The starting design was a 78-residue helical minibinder, modelled against the dUMP-forming dCTP deaminase from Cytophagia.

Target sequence: MILSGLEIKKRHGKDIFIEPFDENRINPNSYNLRLHNELLIYNDHLLDMKQENKARRVVIPPEGFLMEPNRLYLGRTVEHTRTENLVPMLEGRSSVGRLGLFVHVTAGFGDVSFAGFWTLELFCVQPIKIYAGVDICQIYYHTLEGDYVPYRSGKYQHNEGIQPSLLFKDFQKDGYS

Starting design: GERRRRLEREARRRAEVAVEWYLKEREVEGGDVDPAEYAEMWRNSVELQAPPDLDAEELGELFARRFLELLEEADRRR

Predicted starting complex, target first:
Amino acid sequence: MILSGLEIKKRHGKDIFIEPFDENRINPNSYNLRLHNELLIYNDHLLDMKQENKARRVVIPPEGFLMEPNRLYLGRTVEHTRTENLVPMLEGRSSVGRLGLFVHVTAGFGDVSFAGFWTLELFCVQPIKIYAGVDICQIYYHTLEGDYVPYRSGKYQHNEGIQPSLLFKDFQKDGYS
Amino acid sequence: GERRRRLEREARRRAEVAVEWYLKEREVEGGDVDPAEYAEMWRNSVELQAPPDLDAEELGELFARRFLELLEEADRRR
Repeated sequence: MILSGLEIKKRHGKDIFIEPFDENRINPNSYNLRLHNELLIYNDHLLDMKQENKARRVVIPPEGFLMEPNRLYLGRTVEHTRTENLVPMLEGRSSVGRLGLFVHVTAGFGDVSFAGFWTLELFCVQPIKIYAGVDICQIYYHTLEGDYVPYRSGKYQHNEGIQPSLLFKDFQKDGYS
Repeated sequence: GERRRRLEREARRRAEVAVEWYLKEREVEGGDVDPAEYAEMWRNSVELQAPPDLDAEELGELFARRFLELLEEADRRR
């Protein structure tokens, strides 16, 4: 079952934690999350799955940032989120997608024990000016049936900022499959 | 040197994209877009996105020159 916005408000501070929290961002069945002013851009144009691809920081200025089509930008939410006993889910907003700005979330289906800032994969089909602080995506919560094993470790747990791909670590394990 | 060649390649690549979109914008009815103004908007973004080993202002200046050169070439092919 998906929690209503009133239930998100009711549970905030108990088993749903969104920081900073503003009840004006509550929707009927979700909560809007804002785009932080930091972006990361990979330094190289050719990316390799087996290597750590270095990235650089760009800051979105108050007057806006022109995004280039066919280029990947990594962003993050302003908000840190944590939940207990619920499955957090991220989804884009239709108003954003209708401008040809597509927001993908690497962990859009989040684990119950995930805590951190959400890394956003941004790309656009036409040149678009973007601004920090806008409601860029939304979070909603599923109830979970049954007992679960907490997420304790992994490539992206305890994310404190924008996290580039860590896929190369899968190739550093022994070559069994 | 080598840094200069990387600077020139980056500026050219970014200018090619910008000219492509400028030409599309110029075709829009009522879209009276000054090429210098358009190039300045892109230059600001190019400088903000500059690779850390390249000087952002040099990159932006070279981008702006390449934009005009590529636009002139495109207009000659018409």

All structures and binding outcomes here were predicted by computation, and none came from measurement.

The binder's first helix lay against target loops, with Arg14 forming a salt bridge to the target's Glu68 and Trp21 resting on its Pro69, Gln126 and Pro127. From the second helix, Met41, Trp42 and Ser45 gathered around target Leu66, while Leu48 covered target Pro61 and Phe65. Binder Gln49 hydrogen-bonded to the target's Arg71 and Tyr73. Each candidate was made from the best design so far, called the template.

The first candidate had tyrosine in place of Arg13, lysine in place of Val17 and methionine in place of Leu48. It ranked worse. Methionine additionally reached target Val58, but position 17 lost its packing against target Glu68, which may have outweighed the gain.

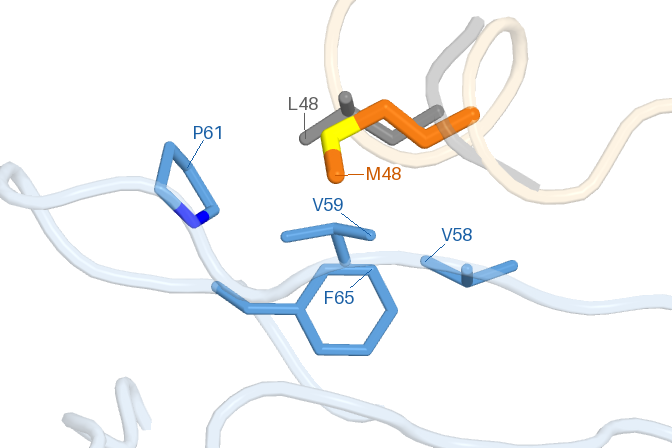
Methionine in place of Leu48 near target Val58, Pro61 and Phe65, with the old side chain gray, the new one orange and target residues blue. These views use one predicted model apiece and draw its polar contacts as dashes; the text goes by what most predictions agree on, which may be fewer bonds.

Lysine in place of Arg14 was predicted to be beneficial. It kept the salt bridge to target Glu68 and also packed against that residue, although binder Gln49 lost its hydrogen bond to target Arg71 and its packing on Tyr73. Lysine's smaller charged group may fit this spot more comfortably. This became the template.

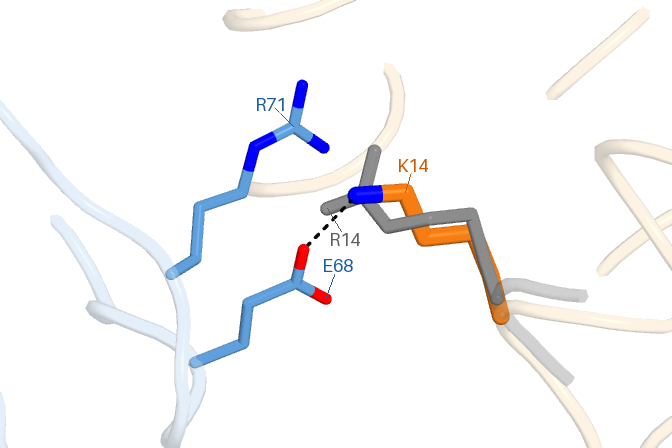
Lysine in place of Arg14, beside target Glu68 and Arg71.

Glutamate in place of Gln49 ranked far worse, and the binder could no longer be placed reliably. Glutamine had lain against target Ile41 and Phe65 while hydrogen-bonding to Tyr73. Partly burying a charge there may have been too costly in this template.

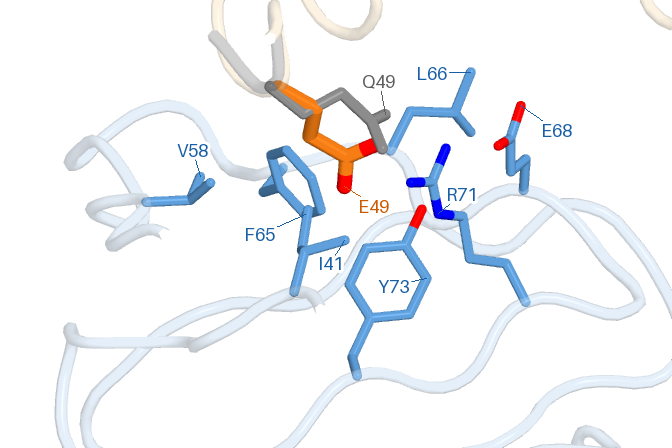
Glutamate in place of Gln49, overlaid on the template's pose near target Ile41, Phe65 and Tyr73.

The next candidate combined glutamine in place of Arg13, lysine in place of Ser45 and aspartate in place of Leu48. It was predicted to bind far worse, with no convincing arrangement on the target. In the template, Arg13 paired with target Glu68, Ser45 hydrogen-bonded to the backbone of target Leu66, and Leu48 covered a nonpolar patch. Disrupting any of these could have been responsible.

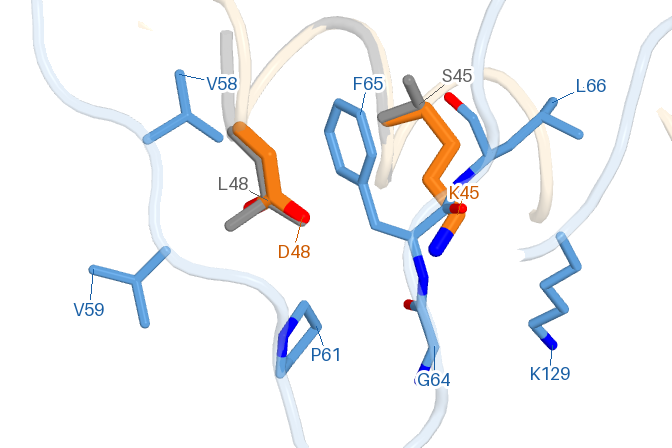
Aspartate in place of Leu48 and lysine in place of Ser45, overlaid on the template's pose near target Pro61, Phe65 and Leu66.

Arginine in place of Lys14, alanine in place of Val17 and leucine in place of Met41 together ranked far worse. This undid the earlier gain and altered a contact with target Leu66, while Val17 had no stable contact left to lose. Without a reliable complex, the size of the drop went unexplained.

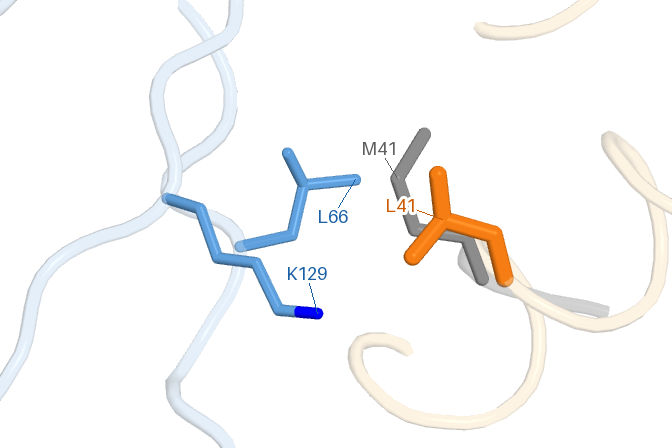
Leucine in place of Met41, overlaid on the template's pose beside target Leu66 and Lys129.

Glycine in place of Trp42, glutamate in place of Gln49 and leucine in place of Pro52 were predicted to be strongly deleterious as a set, leaving the binder's position uncertain. Tryptophan had spanned target Leu66, Glu68 and Pro127, and proline had touched target Arg56. Glycine removes a broad surface and tends to loosen helices, but the glutamate alone had already caused a large drop.

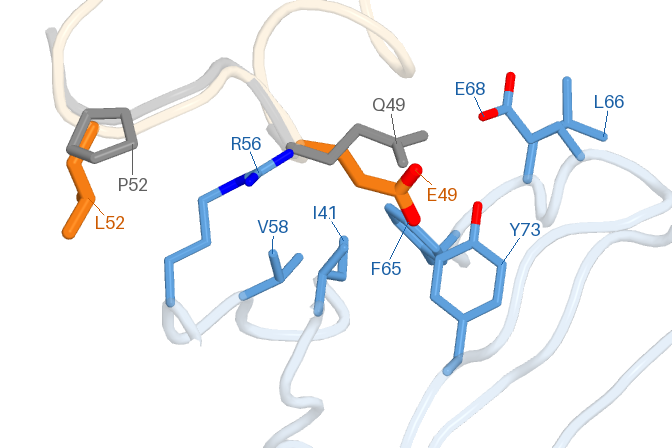
Glutamate in place of Gln49 and leucine in place of Pro52, overlaid on the template's pose near target Arg56, Phe65 and Tyr73.

With alanine in place of Glu10, glutamine in place of Trp21 and leucine in place of Pro51, the design ranked worse. Position 21 lost target Gln126, and although the new leucine reached target Asn43, binder Ala50 lost its backbone hydrogen bond to target Arg56. Either loss seemed a likelier cause than removing Glu10, which had only grazed the target.

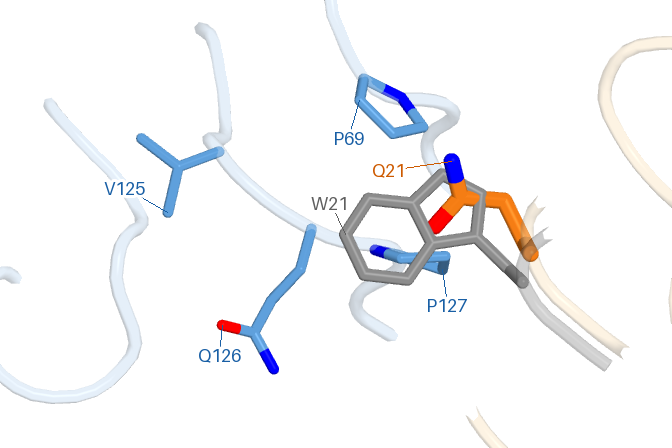
Glutamine in place of Trp21, near target Pro69, Gln126 and Pro127.

Isoleucine in place of Leu48 was predicted to be neutral. These equally sized hydrophobic side chains both covered target Pro61 and Phe65, and the template kept its leucine.

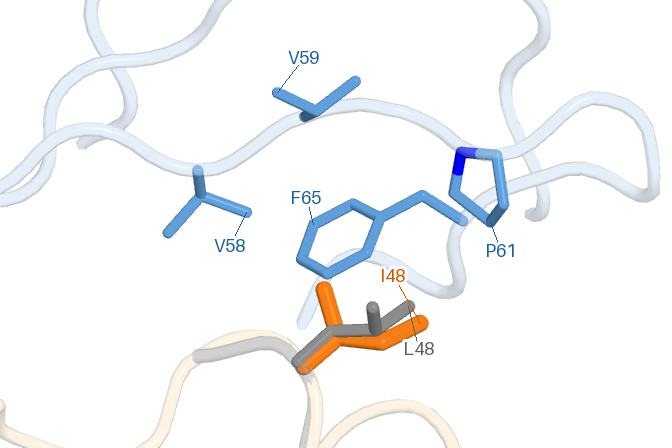
Isoleucine in place of Leu48, beside target Pro61 and Phe65.

A candidate with arginine in place of Glu10, serine in place of Trp21 and isoleucine in place of Pro51 was predicted to bind worse. The binder sat differently, and none of the new residues held a lasting contact. Serine was probably too small to replace tryptophan's rings against the target's prolines, though its effect was not isolated.

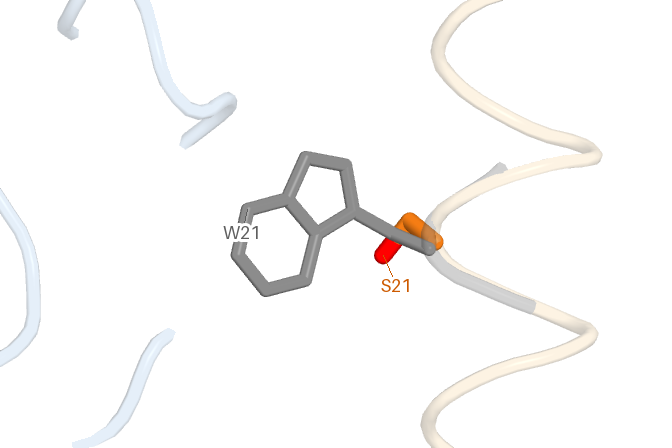
Serine in place of Trp21, with the old binder overlaid on the new pose and no target residue near enough to draw.

Glutamate in place of Lys14, histidine in place of Ser45 and asparagine in place of Gln49 ranked far worse. The binder shifted, and these positions gave up the salt bridge to target Glu68 and the hydrogen bonds to target Leu66 and Tyr73. Reversing the charge that faced Glu68 plausibly contributed, and the new glutamate ended up near another acid, target Glu63.

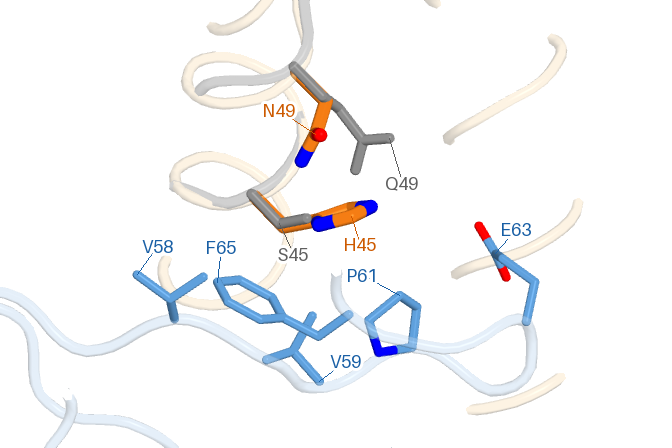
Asparagine in place of Gln49 and histidine in place of Ser45 near target Val59 and Pro61, with the old binder overlaid on the new pose.

Next came leucine in place of Lys14, isoleucine in place of Met41 and isoleucine in place of Leu48, a combination predicted to be strongly deleterious. The salt bridge from position 14 vanished and the binder moved, taking position 41 to target Arg57, Val58 and Val59. Since isoleucine at 48 had been neutral alone, the other substitutions were the likelier causes.

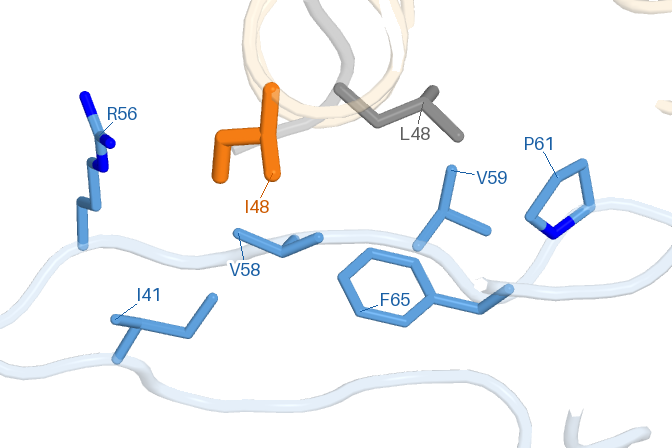
Isoleucine in place of Leu48, with target Arg56, Pro61 and Phe65.

Phenylalanine in place of Leu48 was predicted to bind far worse. No trustworthy complex emerged, suggesting that the space against target Pro61 and Phe65 could not accommodate a bulky, rigid ring.

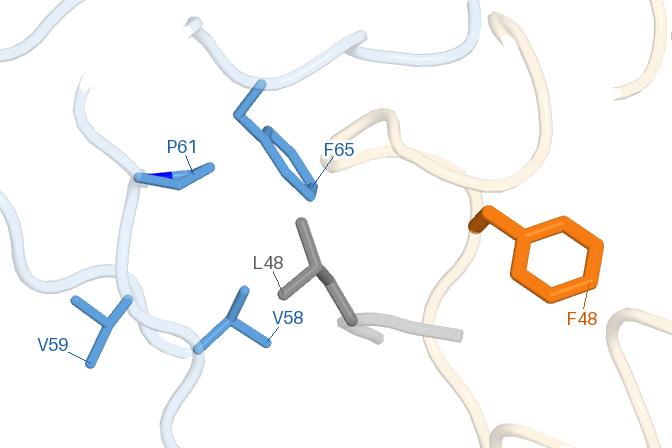
Phenylalanine in place of Leu48, overlaid on the template's pose beside target Pro61 and Phe65.

Leucine in place of Val17, leucine in place of Met41 and glutamate in place of Gln49 together ranked better. Leu17 reached target Glu68, and Leu41 maintained the contact with target Leu66. Glu49 kept the hydrogen bond to target Tyr73 and gained a salt bridge to target Arg71, despite the nearby negative charge of Glu68. Both Leu41 and Glu49 had appeared in much poorer candidates, so their value apparently depended on the surrounding sequence. All three substitutions entered the template.

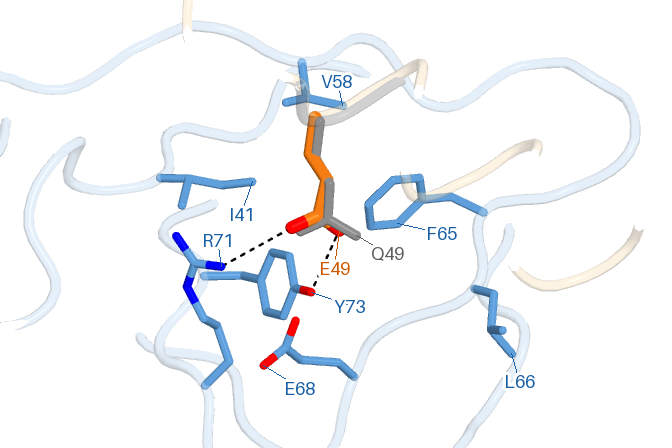
Glutamate in place of Gln49, among target Phe65, Glu68, Arg71 and Tyr73.

Methionine in place of Leu41 ranked far worse and left no dependable placement. This reversal isolated leucine's importance in the new template. Both side chains had touched target Leu66 in earlier models, so contacts alone did not explain it; perhaps the less flexible leucine steadied an interface containing Glu49.

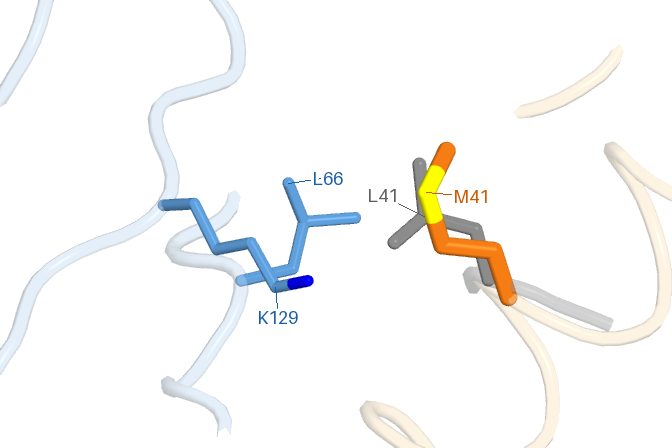
Methionine in place of Leu41, overlaid on the template's pose beside target Leu66 and Lys129.

In the third helix, leucine in place of Ala56, alanine in place of Glu58 and alanine in place of Leu62 were jointly predicted to be beneficial, and were carried forward. None of these positions consistently touched the target before or after, so any effect was presumably indirect, perhaps through the binder's own fold.

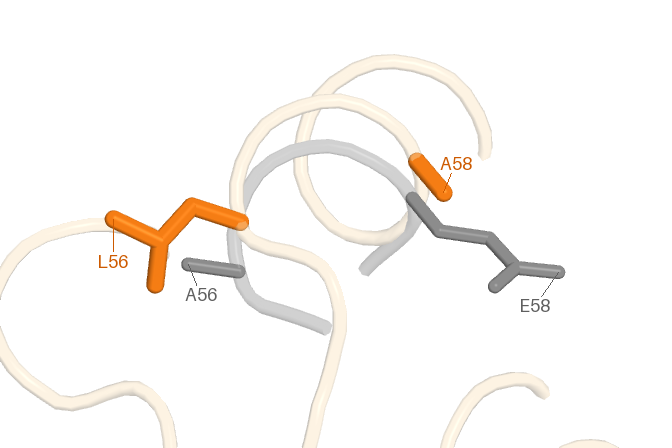
Leucine in place of Ala56 and alanine in place of Glu58, with no target residue near enough to draw.

Proline in place of Ser45 was predicted to bind far worse, with no credible docked structure. Proline cannot donate a hydrogen bond to the backbone of target Leu66 as serine can, and it probably also distorted the second helix.

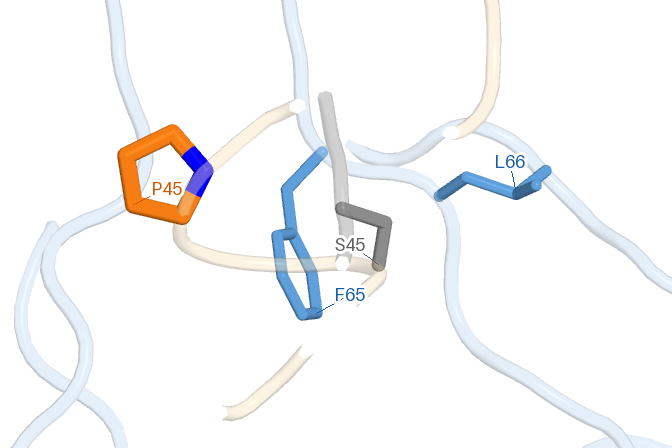
Proline in place of Ser45, overlaid on the template's pose beside target Phe65 and Leu66.

The best design overall carried Lys14, Leu17, Leu41, Glu49, Leu56, Ala58 and Ala62. It ranked far better than the start, and its interface was predicted with confidence.

Final design: GERRRRLEREARRKAELAVEWYLKEREVEGGDVDPAEYAELWRNSVELEAPPDLDLEALGEAFARRFLELLEEADRRR

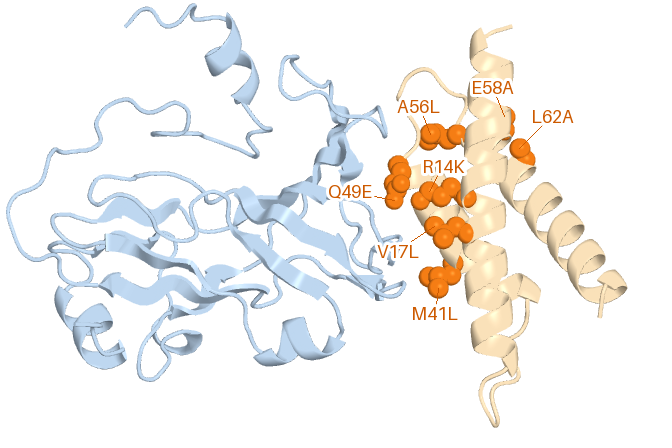
The final complex, with the target pale blue, the binder pale orange and side chains that differ from the start as orange spheres.

Against this target, the predictions favor a closely fitted hydrophobic core: binder Leu41 and Trp42 on target Leu66, and leucine or isoleucine at 48 on target Pro61 and Phe65. They also support keeping Trp21 against the target's proline-bearing loops and a small hydrogen-bonding serine at 45, although the tryptophans were only ever changed alongside other residues.

Around that core, they favor complementary charges, with binder Arg13 and Lys14 facing target Glu68 and binder Glu49 facing target Arg71. That glutamate was favored only in the company of Leu17 and Leu41. They argue most directly against phenylalanine at 48, proline at 45, and Glu49 paired with Met41. Less directly, they discourage an acid at 14 or 48, a bulky residue at 45, and shrinking either tryptophan.